Antibody edits against thiamine biosynthesis protein S

The target is thiamine biosynthesis protein S from Rhodymeniophycidae: MKYNIVFVNGQAFNCYQSMCLKDLLIYLNFDTNLVAVEYNKEIINSSFFDAVILKSQDCIEVITIAGGG

The starting antibody Fv is: VH: QVQLVQSGAEVKKPGASVKVSCKASGYTFTDYDISWVRQAPGQGIEWMGWIDPDEDFTNYAQKVQGRVTMTTDRSTSTAYMDLRSLRSDDTAVYYCARSKFEEGPFSAAYSYMDVWGQGTTVTVSS VL: DVVMTQSPLSLPVTLGQPASISCRSSQSLQFGNEPSSLNWFQQRPGQSPRRLIYKASNRASGVPDRFSGSGSGTDFTLKISRVEAEDVGFYYCMQTYKLPYTFGGGTKVEIK

Predicted starting complex, target first:
């Protein structure tokens, strides 16, 4: 299997190997400037989003800071 | 033929632990997760969690988090569910079932529970 | 948690007649254009559940064609085109869209 399974807000997603957190957020249509992210129970500063490499079973909670309608 | 065979019924006192086994046959054990659910007498079905035997990753329902441990033994193709600090409301029939995530371009669809074990009755009483 | 609500809770049916069971979720079970992550299970008296329908409308292997599933998003239906005596038991919907995975409360099908 060439995909990792990660959870974003409880929903499972297929991620290819070596995908970073920033790529996943963009793939899911989040504005990376407008979100707060908890990665495996730890708050991650947006400057690290491209440094976090996703692994299977990673749990990611995303909260949109500025809402839209 | 794909089959999941569970261990026999258990009677326990409050505060004890129970470990239910689920032996798989007829397929490659590491290709599927093992999911666990329970059904209290006269009640619906409650999802407890799953384990990926290939990587030993687990995911537990919040309601049982901290009291449950799911494990596997690949050499015997057997999954285990260990529930600790038992209470009377843990009385239920416990089922294992095999499940897996499907590959896809976006969401990972979970193909659950296509084959179920026969169930293991756990009774918790003083 | 995604709440799954089934109706009716009890469904007395006449042999040979159709039956219909409704399942409603508290939020959509559909991501984009993908099929809804909704499953149906049958539990005959004294037996473990067995899978009937997955992805809202796909019939599982070995399930008679009198069973069909339909719906998307939040509203789903299981239909039995002609009820047989062996169809007595409980039917459950289950969502596998968002953790924790949750079941409906069940619908008891019995012959009147």
């Amino acid at each position: 299997m060439k995909y990792n399974i990660v959870f974003v807000n409880g929903q499972a997603f297929n991620c290819y190997q070596s995908m970073c957190l920033k790529d996943l957020l963009i793939y899911l249509n989040f504005d990376t400037n407008l979100v707060a992210v908890e990665y495996n129970k730890e708050i991650i500063n947006s400057s690290f989003f491209d440094a976090v490499i996703l692994k299977s079973q990673d749990c990611i909670e995303v909260i949109t800071i500025a809402g839209g309608g | 033929q794909v089959q999941l065979v569970q261990s026999g019924a258990e009677v326990k006192k409050p505060g004890a632990s129970v470990k239910v086994s689920c032996k798989a046959s007829g397929y490659t054990f590491t290709d599927y997760d093992i999911s666990w659910v329970r059904q209290a007498p006269g009640q619906g079905i409650e999802w407890m969690g799953w384990i990926d035997p290939d990587e030993d990753f687990t995911n537990y329902a919040q309601k049982v988090q901290g009291r449950v441990t799911m494990t596997t033994d690949r050499s015997t193709s057997t999954a285990y569910m260990d529930l600790r600090s038992l209470r009377s409301d843990d009385t239920a029939v416990y089922y294992c079932a095999r499940s897996k995530f499907e590959e896809g371009p976006f969401s990972a669809a979970y193909s659950y529970m296509d084959v179920w074990g026969q169930g293991t009755t756990v009774t918790v009483s003083s | 948690d995604v709440v799954m609500t089934q109706s009716p809770l009890s469904l007395p049916v006449t042999l040979g007649q159709p039956a219909s069971i409704s399942c409603r979720s508290s939020q959509s079970l559909q991501f984009g254009n993908e099929p809804s992550s909704l499953n149906w299970f049958q539990q005959r008296p004294g037996q473990s559940p067995r899978r009937l329908i997955y992805k809202a409308s796909n019939r599982a292997s070995g399930v008679p064609d009198r069973f069909s599933g339909s719906g998307s998003g939040t509203d789903f239906t299981l239909k039995i085109s002609r009820v047989e005596a062996e169809d007595v038991g409980f039917y459950y919907c289950m969502q596998t869209y968002k953790l924790p995975y949750t079941f409906g409360g069940g619908t008891k099908v019995e012959i009147k």

The site comprises the target's strand residues Ile5, Phe7 and Gln11 through Cys15, helix residues Tyr27 and Leu28, and loop residues including Tyr3, Gly10, Tyr16, Met19 and Gln57. Antibody residues carry H: for the heavy chain or L: for the light chain and are numbered sequentially along each; target residues have no prefix. All structures and binding effects here are computed and would need testing by experiment.

1. What happens when H:Phe101Tyr in CDR-H3 is combined with L:Tyr101Pro in CDR-L3? The mutant ranks worse than the start. H:Phe101 lies against Ile5, Phe7 and Ala12, while L:Tyr101 has no consistent target contact. The mutant cannot be placed reliably, so its contacts are unknown. A hydroxyl may suit that nonpolar patch poorly, or proline may distort the light-chain loop.

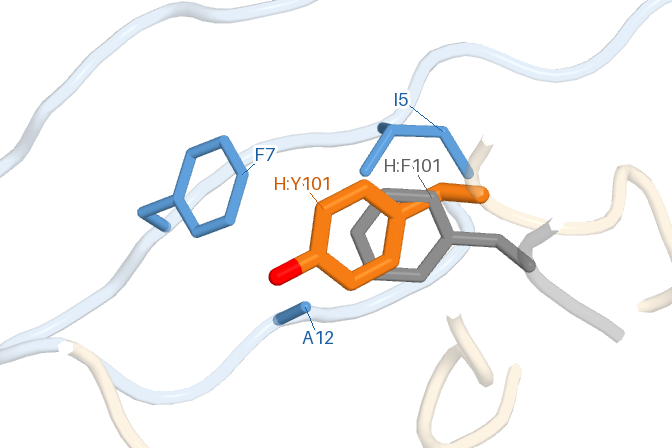
H:Phe101Tyr beside Ile5, Phe7 and Ala12, with the old side chain gray, the new one orange and target residues blue. Dashes in these pictures mark polar contacts in a single prediction; the text goes by what most predictions agree on, which may be fewer bonds.

2. How does H:Phe101Leu fare on its own? Predicted affinity falls sharply, and the model again finds no dependable binding arrangement. Leucine is hydrophobic too, but it is smaller and lacks a flat ring. The patch formed by Ile5, Phe7 and Ala12 therefore seems to need phenylalanine's size and shape as well as its nonpolar character.

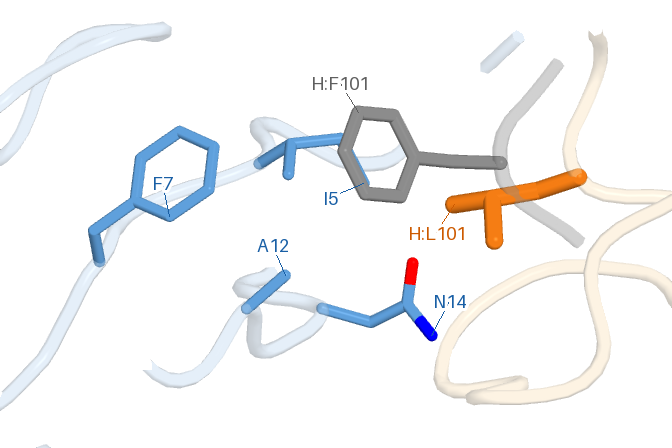
H:Phe101Leu laid onto the earlier design's pose, with Ile5, Phe7, Ala12 and Asn14.

3. What comes of pairing H:Gly104Ala with H:Ala108Pro in CDR-H3? This mutant outperforms the start in silico and becomes the running best. H:Gly104 only grazes Asn14, and alanine grazes Tyr3 as well. Proline trades H:Ala108's contact with Phe13 for light touches on Ala12, Phe13 and Asn14, while neighboring H:Ala109 settles against Ile5. Both edits restrict the backbone and may steady the loop, though their contributions cannot be separated.

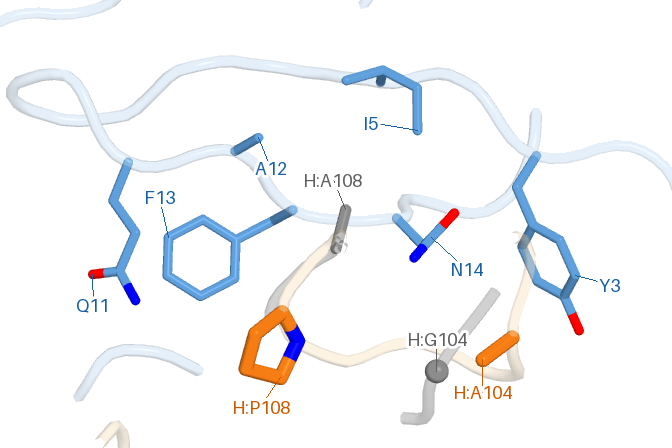
H:Gly104Ala and H:Ala108Pro near Tyr3, Ile5, Ala12, Phe13 and Asn14.

4. Where does H:Asp52Tyr in CDR-H2, together with L:Tyr97Ile in CDR-L3, leave the design? It is inferior to the running best by the score. H:Asp52 brushes Gln57, whereas the larger tyrosine finds no lasting partner. Isoleucine still rests against Gln11 but cannot make L:Tyr97's hydrogen bond to it. Neither new side chain adds a contact, and either could account for the decline.

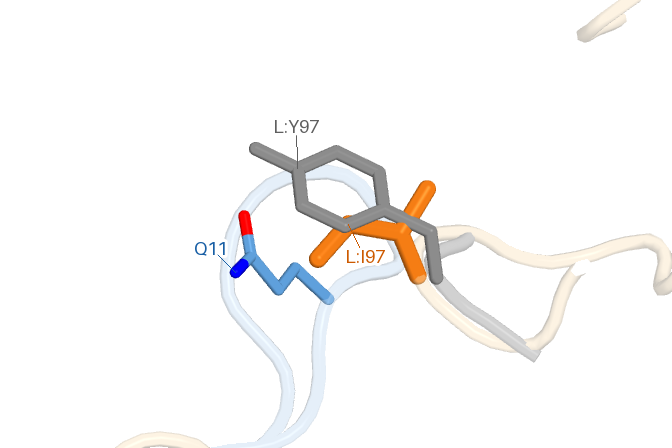
L:Tyr97Ile beside Gln11.

5. What is the effect of H:Phe101Tyr with L:Leu99Arg in CDR-L3? The mutant is predicted to bind more weakly. Tyrosine keeps phenylalanine's contacts with Ile5, Phe7 and Ala12. Arginine retains leucine's contact with Phe7 and the backbone hydrogen bond to Gly10, but no longer nestles against that glycine. Both edits bring polar groups toward a nonpolar surface, where shedding water may cost more than it returns.

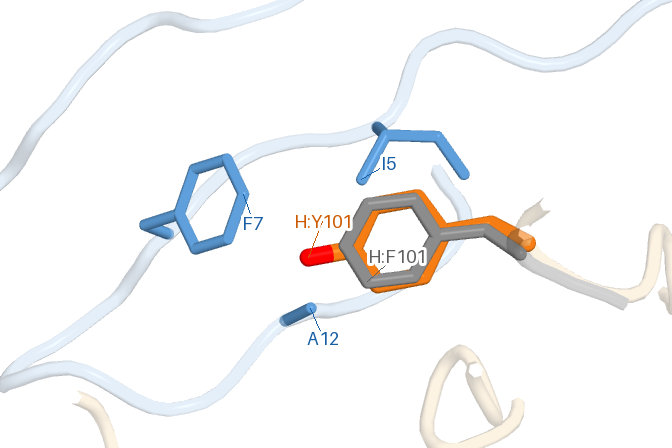
H:Phe101Tyr with Ile5, Phe7 and Ala12.

6. How does the design respond to H:Phe106Leu in CDR-H3? Predicted affinity rises, and this edit is carried forward. In the running best, phenylalanine contacts Asn14, Cys15, Tyr16, Met19, Leu24 and Tyr27. Leucine keeps Cys15, Tyr16, Met19 and Tyr27. Elsewhere H:Pro108 closes on Phe13 and L:Phe31 reaches Tyr27, although H:Ala109 leaves Ile5. The smaller hydrophobic side chain may let its neighbors seat better, even as it touches less of the target itself.

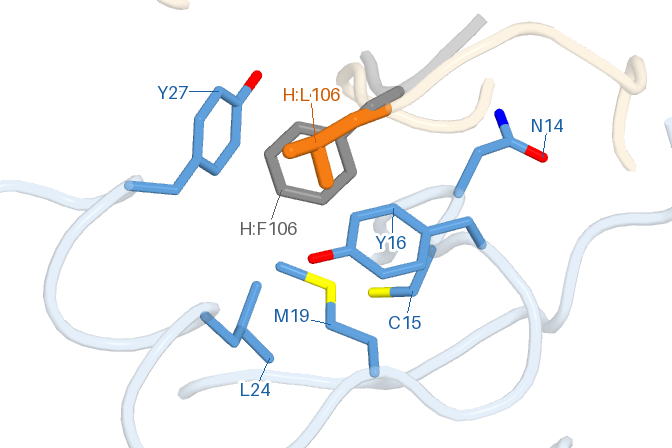
H:Phe106Leu among Asn14, Cys15, Tyr16, Met19, Leu24 and Tyr27.

7. What do H:Phe57Trp in CDR-H2 and H:Ser107Tyr in CDR-H3 do together? They underperform the running best in silico. Tryptophan keeps phenylalanine's contact with Gln57 and extends to Ser56. H:Ser107 has a backbone-to-backbone hydrogen bond with Asn14, which disappears as tyrosine merely skims Phe13, Asn14 and Tyr27. A bulky ring may push the loop off the strand, though the tryptophan could also contribute.

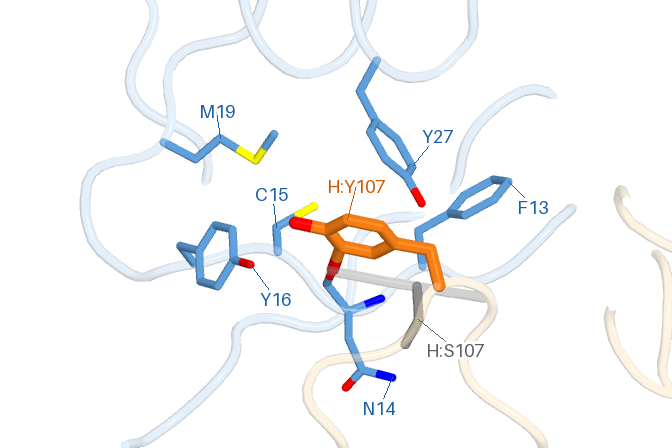
H:Ser107Tyr near Phe13, Asn14 and Tyr27.

8. How do the adjacent CDR-H3 edits H:Glu103Thr and H:Ala104Trp turn out? The mutant ranks far worse. Glutamate just reaches Asn14, and threonine lightly touches Tyr3, Ile5 and Asn14. Tryptophan replaces alanine's faint contacts with Tyr3 and Asn14 by a backbone hydrogen bond to Asn14. H:Leu106 gains a backbone hydrogen bond to Tyr27 but loses Cys15, and H:Ala109 regains Ile5. These shifts do not explain so large a drop, though they suggest a rearranged loop.

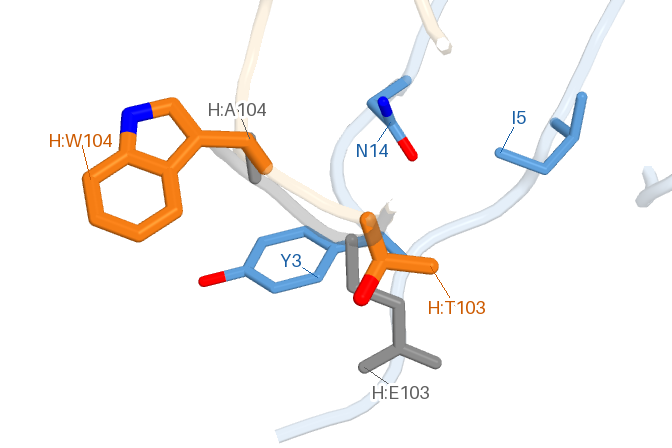
H:Glu103Thr and H:Ala104Trp with Tyr3, Ile5 and Asn14.

9. What follows from H:Ala109Leu in CDR-H3? The mutant is predicted to bind much more weakly. Alanine sits against Ala12 and Phe13, and its backbone hydrogen-bonds to that of Ala12. With leucine, the placement of the antibody becomes uncertain. Backbone pairing holds the chains close together, so there is probably room here for little more than a methyl group.

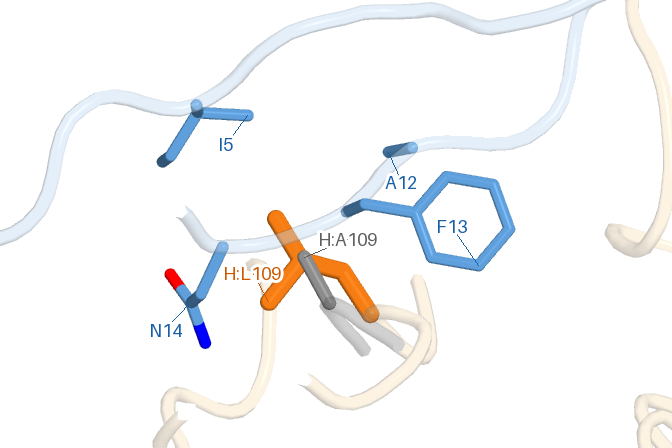
H:Ala109Leu beside Ile5, Ala12, Phe13 and Asn14.

10. What difference does L:Phe31Ile make in CDR-L1? Predicted affinity falls. Phenylalanine spans Phe13 on the strand and Tyr27 and Leu28 on the helix, whereas isoleucine holds no steady contact with the target. The shorter, branched side chain apparently lacks the reach and broad face needed to meet this hydrophobic cluster.

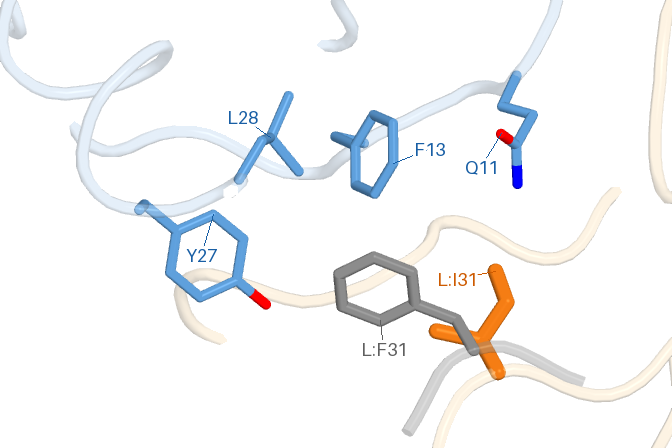
L:Phe31Ile with Gln11, Phe13, Tyr27 and Leu28.

11. And how does H:Ala109Ile compare with the running best? It is far inferior by the score. As with leucine, no trustworthy complex emerges in place of alanine's close fit against Ala12 and Phe13. Isoleucine branches nearer the backbone than leucine does, yet the result is alike, which points to bulk as the shared problem.

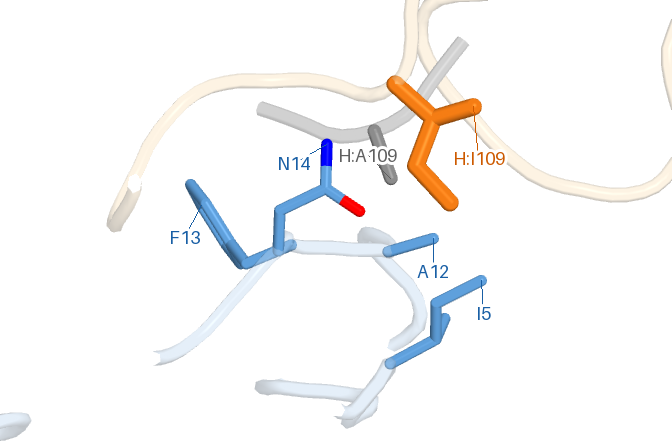
H:Ala109Ile beside Ile5, Ala12, Phe13 and Asn14.

12. What does H:Ala104Gln do by itself? The mutant ranks worse. Glutamine makes the same glancing contacts with Tyr3 and Asn14 as alanine, so the contacts offer no explanation. One possibility is that a longer, flexible side chain carries a cost while its amide finds no hydrogen-bond partner on the target.

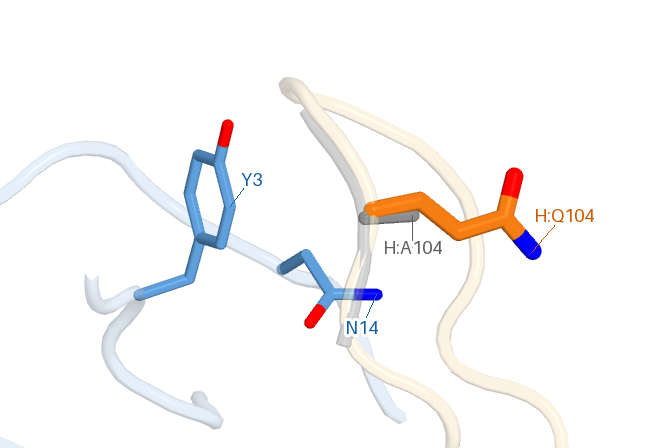
H:Ala104Gln near Tyr3 and Asn14.

13. How does L:Tyr97Lys affect the design? Predicted affinity is about the same, and the running best keeps tyrosine. Lysine loses the hydrogen bond to Gln11 but still lies against that residue, plausibly through its long carbon chain. The bond thus appears dispensable, and its loss alone may not explain the earlier mutant containing L:Tyr97Ile.

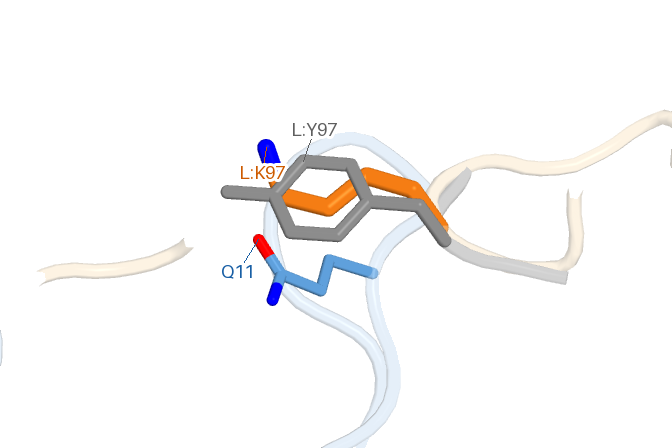
L:Tyr97Lys beside Gln11.

14. What results from H:Glu102Gly plus H:Pro105Leu in CDR-H3? The mutant underperforms by a wide margin in silico. Glycine preserves the backbone hydrogen bond to Asn14, and leucine adds Cys15 and Tyr16 to proline's contact with Tyr3. H:Phe57 also reaches Ser56. However, Asn14 now bonds to the backbones of H:Ala104 and H:Leu106 instead of H:Ser107, L:Phe31 loses Tyr27, and L:Tyr97 loses its bond to Gln11. Adding glycine and removing proline both loosen a backbone, which may let the loop slip out of register.

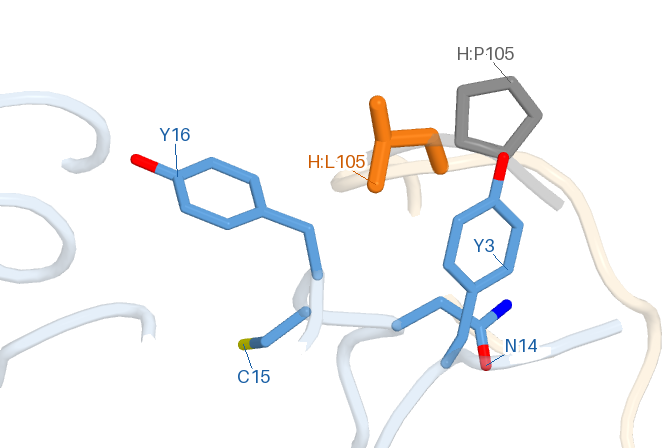
H:Pro105Leu with Tyr3, Asn14, Cys15 and Tyr16.

15. How does the combination of H:Asp52Leu and H:Ser107Gly perform? It is predicted to bind more tightly and becomes the running best. Leucine rests against Gln57, which aspartate only brushed, and glycine keeps the backbone pairing with Asn14. H:Ala104 now presses against Asn14, H:Pro105 pairs its backbone with that of Tyr16, and H:Ala109 regains Ile5. H:Leu106 gives up Cys15, and H:Pro108 gives up Phe13. Better packing in CDR-H2, a closer fit of CDR-H3, or both may be responsible.

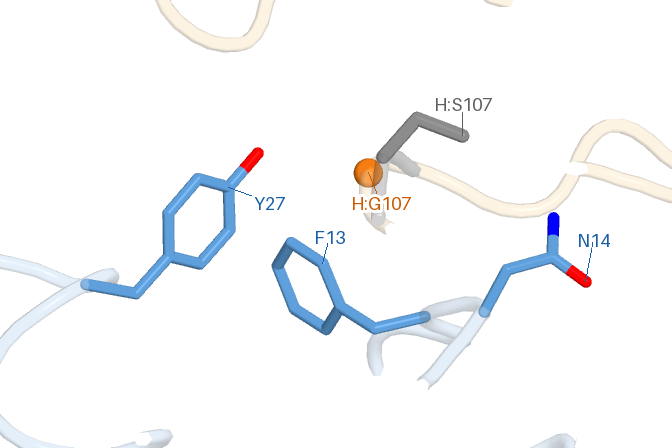
H:Ser107Gly near Phe13, Asn14 and Tyr27.

16. What happens with H:Phe101Tyr alongside H:Gly107Asn? Predicted affinity drops steeply. Tyrosine again covers Ile5, Phe7 and Ala12. Asparagine contacts Phe13 and hydrogen-bonds to Tyr27 and the Asn14 backbone, but glycine's backbone-to-backbone bond is gone. H:Ala104 swaps packing against Asn14 for a backbone hydrogen bond, H:Pro105 loses its pairing with Tyr16, and L:Phe31 loses Tyr27. The new bonds may come at the expense of the loop's fit, although the tyrosine could share the blame.

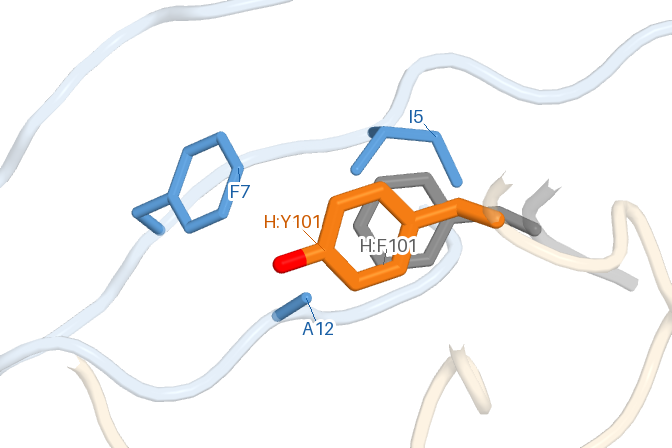
H:Phe101Tyr with Ile5, Phe7 and Ala12.

The best design overall is mutant 15, which carries H:Asp52Leu, H:Gly104Ala, H:Phe106Leu, H:Ser107Gly and H:Ala108Pro. It ranks far better than the start, and its interface is predicted with confidence.

Its sequence is: VH: QVQLVQSGAEVKKPGASVKVSCKASGYTFTDYDISWVRQAPGQGIEWMGWILPDEDFTNYAQKVQGRVTMTTDRSTSTAYMDLRSLRSDDTAVYYCARSKFEEAPLGPAYSYMDVWGQGTTVTVSS VL: DVVMTQSPLSLPVTLGQPASISCRSSQSLQFGNEPSSLNWFQQRPGQSPRRLIYKASNRASGVPDRFSGSGSGTDFTLKISRVEAEDVGFYYCMQTYKLPYTFGGGTKVEIK

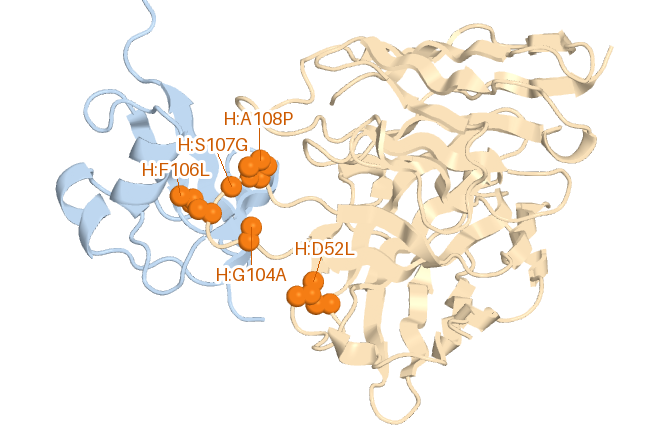
The whole final complex, with the target pale blue, the antibody pale orange and side chains that differ from the start as orange spheres.

The predictions favor a binder that covers the target's nonpolar patches while laying its backbone along the strand. H:Phe101 covers Ile5, Phe7 and Ala12, with H:Trp50 and L:Leu99 also meeting Phe7, and L:Phe31 bridges Phe13, Tyr27 and Leu28. Both phenylalanines do better than the aliphatic replacements tried, whereas leucine is preferred at H:106, against Met19 and Tyr27. Backbone hydrogen bonds join L:Leu99 to Gly10, H:Ala109 to Ala12, H:Glu102 and H:Gly107 to Asn14, and H:Pro105 to Tyr16.

Along this stretch, the models favor small side chains: alanine at H:104 and H:109, and glycine or serine at H:107. H:Pro108 and H:Leu52 belong to favorable pairs of edits, while L:97 accepts tyrosine or lysine beside Gln11. The clearest things to avoid are bulk at H:109 and loss of either phenylalanine ring at H:101 or L:31. Larger residues at H:104 also rank poorly. Tyrosine at H:101, larger residues at H:107 and loosening of H:102 and H:105 are disfavored too, though they appear only in combined edits.